# Nanobody variants against the methyltransferase M.MthZI

The starting nanobody covered a largely helical surface of M.MthZI, a type II methyltransferase from Methanothermobacter thermautotrophicus. Its CDR1 and CDR2 loops and nearby framework lay against a helical stretch, while CDR3 reached neighbouring loops and helices. All structures and binding outcomes described here were computed rather than measured.

Target sequence: MKTTHRIYFKNSADMNELKDKSINLVVTSPPYPMVEIWDRLFSELNPKIEETLIDEEDGLRSYNLMHEELEKVWHEVDRVTAPGGVVIINIGDATRKIGKKFQLYPNHVRTIDFFFDRGYQVLPFIIWRKQSNKPTKFMGSGMLPPNAYVTHEHEYILIFRKEGPRQFKTEEERKLRRESAYFWEERNQWFSDVWTDLTGVSQRLNHKNLRKRAAAYPFELAYRLINMYSIMGDWVLDPFLGTGTTMIAAACAGRNSIGYELDHNFKDLIESRINETLKLSNEIVMRRINDHIEFIREKNGKYYSENYKFKVTTRQEQDIRLYYPRTYKKIKNNEFEFFYQEVNPKKERQSKLNI

Starting nanobody sequence: DVQLVESGGGLVQAGGSLRLSCAASGFTFSYDWMYWGRQAPGKGREWVSGISGSGDYNAYASSVKGRFTISRDNAKNTLYLQMNNLKPEDTALYYCARGWQYGGYNRYFEYWGQGTQVTVSS

Folding the sequences together gives this model.
Amino acid sequence: MKTTHRIYFKNSADMNELKDKSINLVVTSPPYPMVEIWDRLFSELNPKIEETLIDEEDGLRSYNLMHEELEKVWHEVDRVTAPGGVVIINIGDATRKIGKKFQLYPNHVRTIDFFFDRGYQVLPFIIWRKQSNKPTKFMGSGMLPPNAYVTHEHEYILIFRKEGPRQFKTEEERKLRRESAYFWEERNQWFSDVWTDLTGVSQRLNHKNLRKRAAAYPFELAYRLINMYSIMGDWVLDPFLGTGTTMIAAACAGRNSIGYELDHNFKDLIESRINETLKLSNEIVMRRINDHIEFIREKNGKYYSENYKFKVTTRQEQDIRLYYPRTYKKIKNNEFEFFYQEVNPKKERQSKLNI
Amino acid sequence: DVQLVESGGGLVQAGGSLRLSCAASGFTFSYDWMYWGRQAPGKGREWVSGISGSGDYNAYASSVKGRFTISRDNAKNTLYLQMNNLKPEDTALYYCARGWQYGGYNRYFEYWGQGTQVTVSS
């Protein structure tokens, strides 16, 4: 098994390297309009934005111009997304004072409007509850009504589908789909419309059994979404690649990926993160097996995985296969091929008994 | 509550050295990649360096590679940046960051302190 991963260091408002309808899944988090740390980025893309923020103090105009820059990328996302493809955008609203006026700028609304207006199905999406770095920044009058403000500590994981449910036409595709299934207990955890277990303070899921680096946020966020909305061998796109999290998660999930990143300085960081992840990849993937073994031990599972010789809860879990990237090769300066090995739960189980 | 406190900045002549420190609290420091960034007057925030939770993996912006060394002490919850052969172009306000909050753009410093000023005279 082999996957391909490509990085383009350029503005993703132009993704001419990608053919129409070639991408199965988009997983991305753009710069958030009206969040102050992104002002310089947006102003470099359109100098009028700085003028509206500072000279005019016109928050609504700033908000609209910033979204116009993102929408250049969303136009390209729409072009490259295949029928039945899924677009996932992690975005937060901004609370901000411009001049003397404080308000929330509803980035999620503008993003939903873009894809909805283009005929995408808006799927049930996820509210991501997480701790703010500065929870008291915009309290307003504090304890004095009516000018106090709610502390804003959530983001959105918006989920869009192009042109209806994806079809799997070949036996090879249907086999890959069955092998790409997730466990019943993972479905119950992952397909919740509120996520509170990725808080950013620490990952406390099963901390008694936690392998320190195996569940590192934000890797876990991308890894869940990729497993939820794609099959092995699919093409995953991140037009705002950053430090490479989506690409690394796609590699660990046996998907191909493409990333766009404006800042070429991230090349060394992305490669360094790839090398760390490869060292830990078996442990990352084996965690899913180990969690399943723990879950099913006291359950009356009705079905059986011949692949791994354990019970499963549903018929759809019988053909699950998990692979981890063992090595990679640089094909070109910014292109990687990953080579895989299937996990071996019998070997792991026997090792624990010998200790 | 996440808190990051930078120190060790100052005025130094070109070719000189400084060591920056970042004291971290409010999260499990040893689990996460930590970063240094900087902002020069009139410019956007620039990623400088990053280091894995274990300290076994690191990376540098091309402008500082070979001159700067990132390190961490997980027992003290402290991140370091050793800056050698400083140039006037390194003049900036330096921030440490925990930047995973925005997916692939964690290098844009969602969690940082007030920063520590580094000024390099020619």

Numbering is sequential along each chain, not by an antibody scheme. Each candidate was made from, and compared with, the template, meaning the best nanobody up to that point.

## 1. Glu110Met

Glu110Met, in CDR3, was predicted to weaken binding greatly. The glutamate had only grazed target Asn133, yet with an uncharged methionine the nanobody could not be placed reliably. So marginal a contact did not explain the loss, and the starting design remained the template.

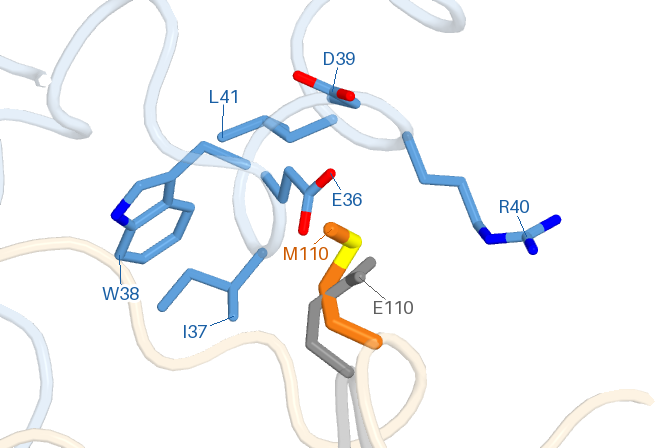
Glu110Met near target Ile37, Trp38 and Arg40, with the old binder overlaid on the new pose (old side chain gray, new one orange, target residues blue). Throughout, dashed lines are the polar contacts of just the one model drawn; the discussion ignores those that don't recur across predictions.

## 2. Tyr105Met

Computed binding went down sharply with Tyr105Met, also in CDR3. The tyrosine had rested against target Pro31, Trp38 and Phe240, whereas the methionine variant found no dependable pose. A flexible chain probably matched these rings less well than a flat aromatic group. The edit was dropped.

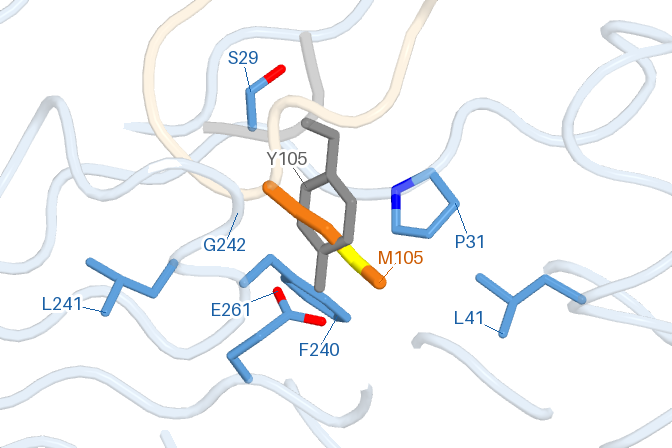
Tyr105Met with target residues including Pro31, Phe240 and Glu261.

## 3. Gly104Ser and Glu110Asp

With the CDR3 edits Gly104Ser and Glu110Asp, the modelled interaction got slightly stronger. Gly104 had merely brushed target Ser29, but serine made a backbone hydrogen bond to it and also hydrogen-bonded to target Asn90. Asp110 kept the negative charge and the faint contact with target Asn133. The new bonds were a plausible source of the gain, although neither edit was tested alone. Both entered the template.

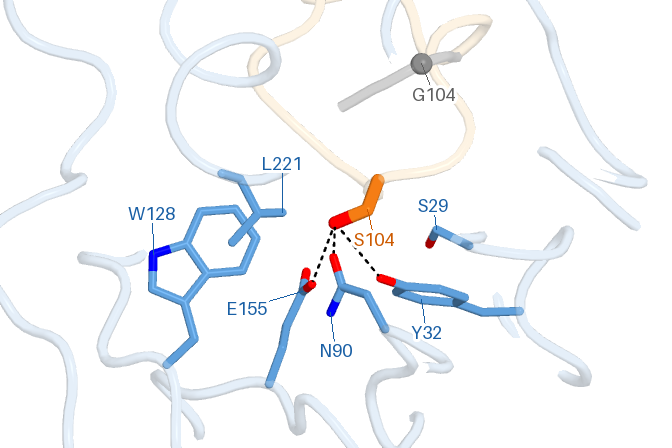
Gly104Ser near target Ser29 and Asn90, with the old binder overlaid on the new pose.

## 4. Asp110Tyr

Asp110Tyr was predicted to be very harmful and was not kept. The aspartate had scarcely touched target Asn133, but tyrosine left the binding pose uncertain. As with methionine, an acid had given way to a neutral, more hydrophobic group, suggesting a role for charge or loop conformation that the contacts did not reveal.

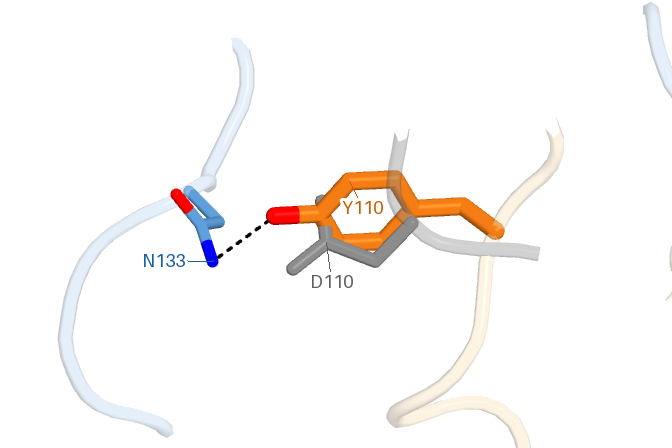
Asp110Tyr beside target Asn133.

## 5. Ser104Gly and Asp110Trp

Combining Ser104Gly with Asp110Trp made the modelled interaction much weaker. Ser104 had bonded to target Ser29 and Asn90, and Asp110 had skimmed target Asn133; now no reliable pose emerged. Because glycine had been tolerated in the starting design, the bulky tryptophan was the likelier cause, though this candidate did not isolate it. The template was unchanged.

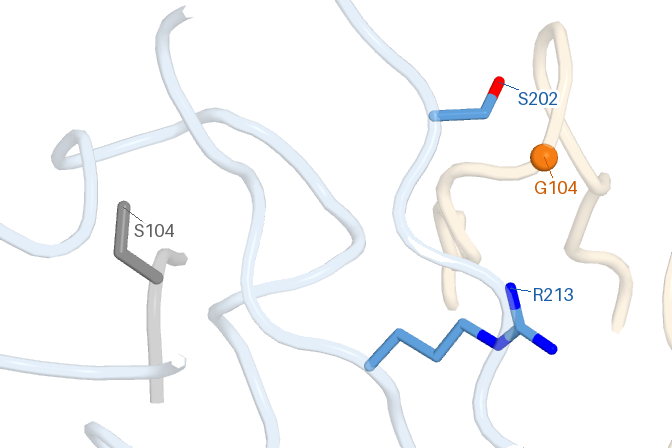
Ser104Gly with target Ser202 and Arg213, the old binder overlaid on the new pose.

## 6. Asn58Thr, Trp100Glu and Asn106Ser

Computed binding went up with Asn58Thr in CDR2 plus Trp100Glu and Asn106Ser in CDR3. Trp100 had leaned on target Thr243, whereas glutamate formed a salt bridge with the positively charged target Arg273. Position 58 retained its backbone hydrogen bond to target Ser272. Asn106 had grazed target Gly242, and serine added only faint contact with target Trp38 and Thr243.

Elsewhere, binder Gly26 gained a backbone hydrogen bond to target Arg204, and binder Ser62 lost a hydrogen bond to target Asn265. The charge pairing may have driven the improvement, but the edits were not separated. All three were carried forward.

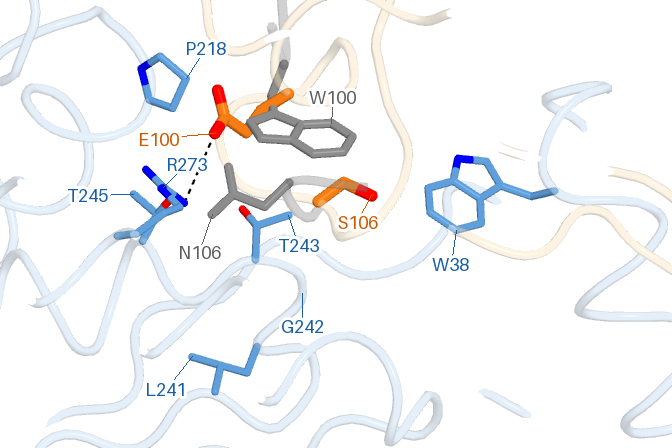
Trp100Glu and Asn106Ser with target residues including Trp38, Gly242, Thr243 and Arg273.

## 7. Gln101Val

Gln101Val, in CDR3, was predicted to weaken binding slightly. Glutamine had made no consistent target contact. In a shifted pose, valine packed against target Thr243 and made backbone hydrogen bonds to it, Thr245 and Arg273. Among other changes, binder Tyr31 gained a hydrogen bond to target Asn209, while binder Gly26 and Trp33 lost contacts with target Arg204 and Ser272, respectively. Such losses may have offset the gains, and the edit was set aside.

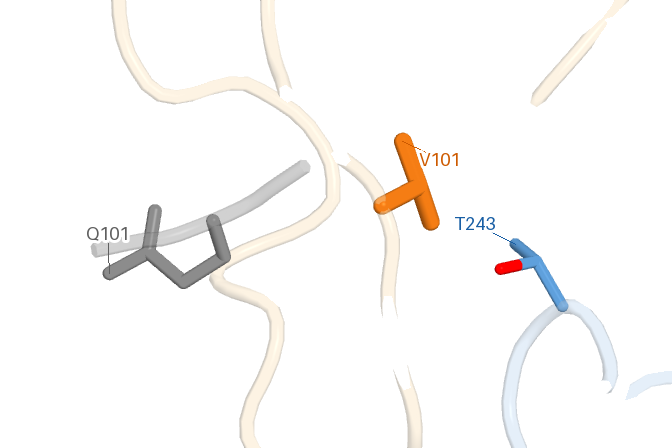
Gln101Val beside target Thr243, with the old binder overlaid on the new pose.

## 8. Tyr57Gln

The CDR2 edit Tyr57Gln sent computed binding far down. Tyrosine had lain against Asn275 and Glu276 on a target helix, and with glutamine the complex could not be modelled with confidence. Although these partners are polar, they seemed to need the breadth of a ring. The template kept Tyr57.

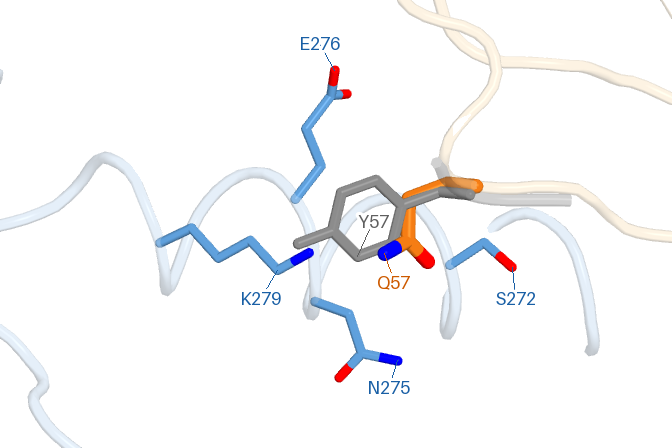
Tyr57Gln with target Ser272, Asn275, Glu276 and Lys279.

## 9. Gln101Thr

Gln101Thr was predicted to strengthen binding. Where glutamine had lacked a steady partner, threonine lightly touched target Tyr217 and Pro218. The pose shifted: binder Glu100 now packed against target Pro218 and Arg273, binder Ser62 regained its hydrogen bond to target Asn265, and binder Gly26 lost its bond to target Arg204.

Threonine resembles valine in shape but has a hydroxyl in place of a methyl group. Small size combined with polarity may therefore have helped the loop settle, benefiting its neighbours. This candidate became the template.

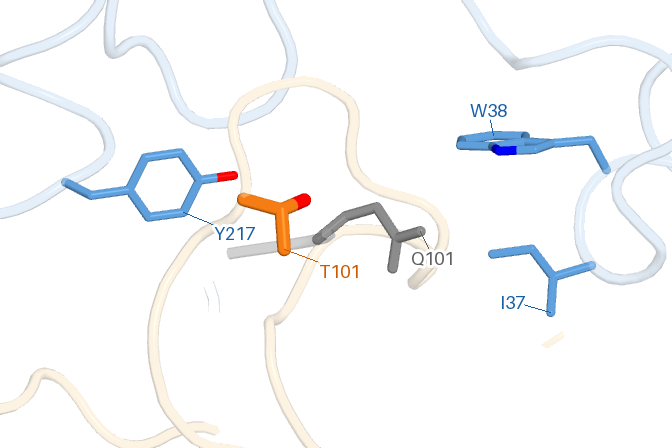
Gln101Thr with target Ile37, Trp38 and Tyr217.

## 10. Trp33Met

The modelled interaction became much weaker with Trp33Met in CDR1. Tryptophan had spanned target Leu269, Ser272, Arg273 and Glu276 and hydrogen-bonded to Glu276. Methionine yielded no trustworthy pose, probably because it offers neither the broad indole ring nor its hydrogen-bond donor. Trp33 was retained.

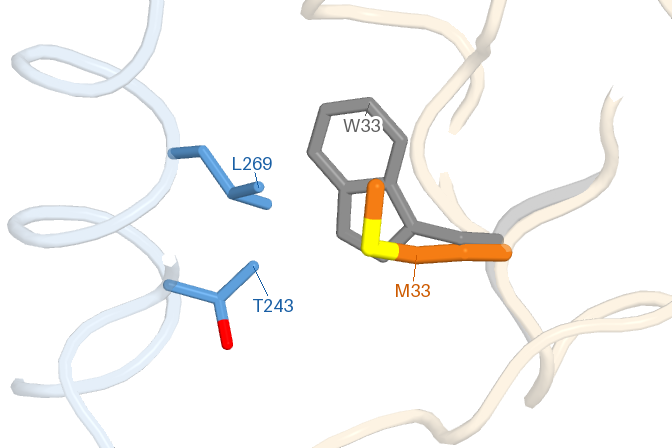
Trp33Met near target Thr243 and Leu269, with the old binder overlaid on the new pose.

## 11. Tyr102Lys and Tyr105Leu

Together, the CDR3 edits Tyr102Lys and Tyr105Leu were predicted to be very harmful. In the template, Tyr102 nestled among target Val27, Thr28, Ser29, Asn90, Pro218, Leu221 and Thr245, with hydrogen bonds that included Thr246 and the backbone of Val27 and Thr28. Lysine instead packed against target Trp128 and Tyr217, bonded to Asn90 and formed a salt bridge with Glu155, but lay near the like charge of target Lys130.

Tyr105 had by now settled against target Tyr32, Val35, Gly92 and Glu155, hydrogen-bonding to the Asp93 backbone. Leucine lay against target Pro31, Trp38, Leu41 and Phe240. The pose moved, costing framework contacts with target Arg40 and Asn265. The new contacts apparently could not compensate, and neither edit was kept.

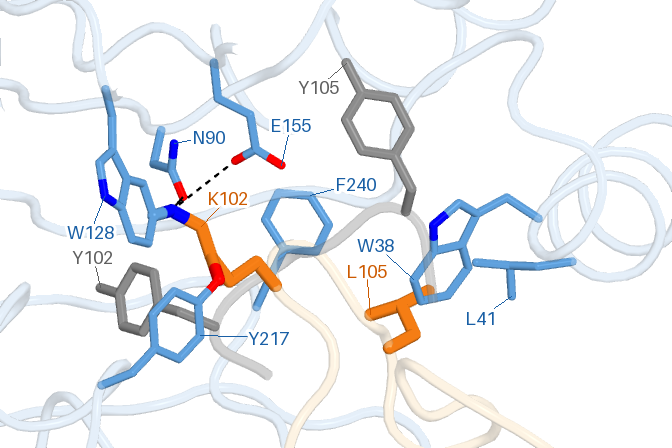
Tyr102Lys and Tyr105Leu with target residues including Trp38, Asn90, Glu155 and Phe240.

## 12. Thr28Tyr and Tyr102Leu

Computed binding went down when Thr28Tyr in CDR1 accompanied Tyr102Leu. Binder Thr28 had only skimmed target Gln203 and Leu205, whereas tyrosine packed against Leu205 and Leu210. Leu102 gave up the former tyrosine's network, resting on target Thr243 and Arg273 with a backbone hydrogen bond to Thr245. The pose shifted, again sacrificing framework contacts with target Arg40 and Asn265. Losing Tyr102 was the probable cause, though it was not tested alone. The template stood.

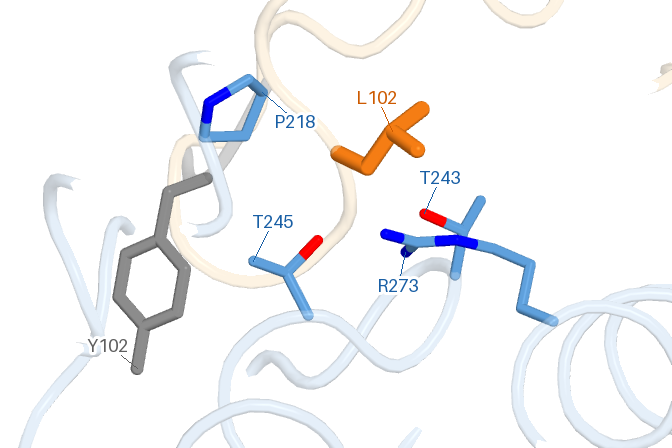
Tyr102Leu near target Thr243, Thr245 and Arg273, with the old binder overlaid on the new pose.

## 13. Tyr57Lys

Tyr57Lys was predicted to weaken binding severely and was discarded. Tyrosine had covered target Asn275 and Glu276, and although lysine could in principle pair with that glutamate, no convincing pose resulted. Taken with the glutamine variant, this suggested that ring packing mattered more here than polarity or complementary charge.

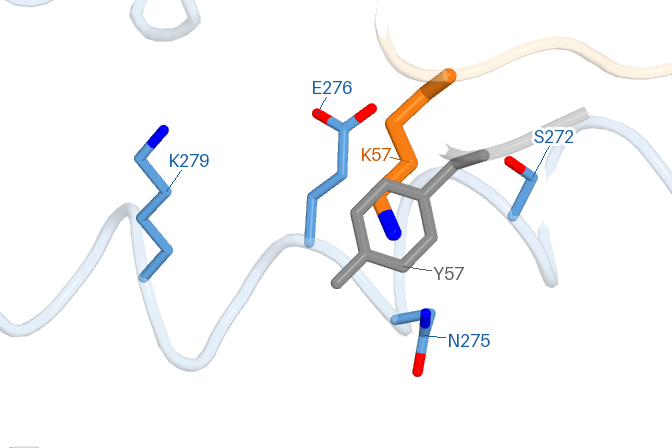
Tyr57Lys with target Ser272, Asn275, Glu276 and Lys279.

## 14. Glu100Thr

With Glu100Thr, the modelled interaction got weaker. Glutamate had lain against target Pro218 and Arg273, while the shorter, neutral threonine met target Ala215 and Ala216 in a shifted pose. Binder Tyr31 gained contacts with target Val201 and Arg204, but binder Gly42, Tyr102 and Tyr105 lost contacts with target Arg40, Asn90 and Gly92, respectively. Glutamate's reach and charge probably helped position CDR3, and it stayed in the template.

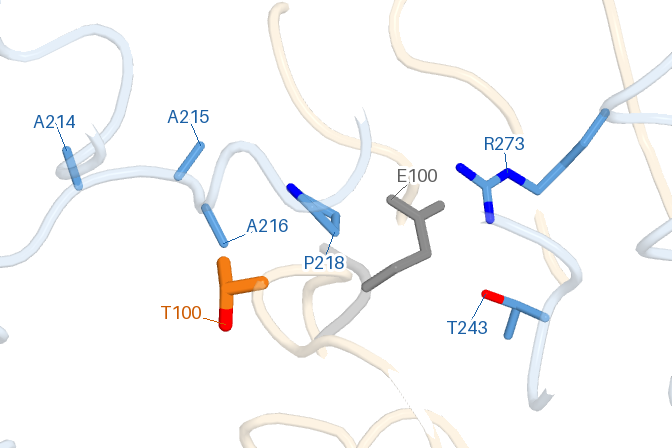
Glu100Thr with target residues including Ala215, Ala216, Pro218 and Arg273.

## What the predictions favored

Candidate 9 was the best overall, carrying Asn58Thr, Trp100Glu, Gln101Thr, Gly104Ser, Asn106Ser and Glu110Asp. Its computed binding was far better than that of the start, and its interface was predicted with moderate confidence.

Final nanobody sequence: DVQLVESGGGLVQAGGSLRLSCAASGFTFSYDWMYWGRQAPGKGREWVSGISGSGDYTAYASSVKGRFTISRDNAKNTLYLQMNNLKPEDTALYYCARGETYGSYSRYFDYWGQGTQVTVSS

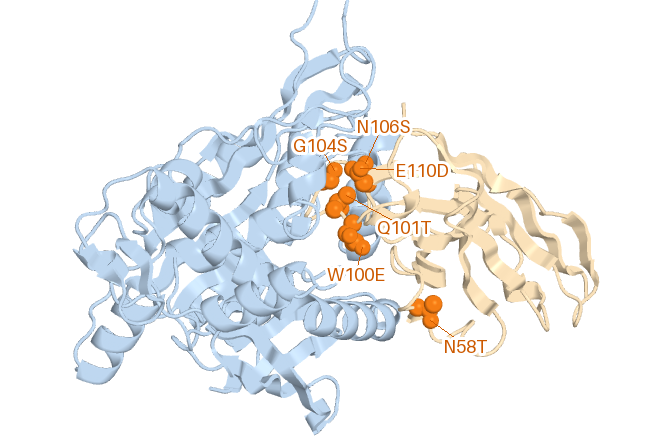
The final complex, with the target pale blue, the binder pale orange and side chains differing from the start as orange spheres.

The predictions favored aromatic binder residues in two regions. Trp33 and Tyr57 covered the target's helical surface from Leu269 to Glu276, supported by binder Tyr35 and Trp47 and a salt bridge from binder Lys65 to target Asp268. In CDR3, Tyr102 and Tyr105 combined ring packing with hydrogen bonds to the target backbone.

Around these anchors, the favored binder had glutamate at position 100 facing target Arg273, a small polar threonine at 101, an acid at 110 and, less certainly, serine at 104. The predictions argued against replacing the anchoring rings with non-aromatic side chains, putting hydrophobic residues at 110, and gaining local contacts at the expense of the wider interface.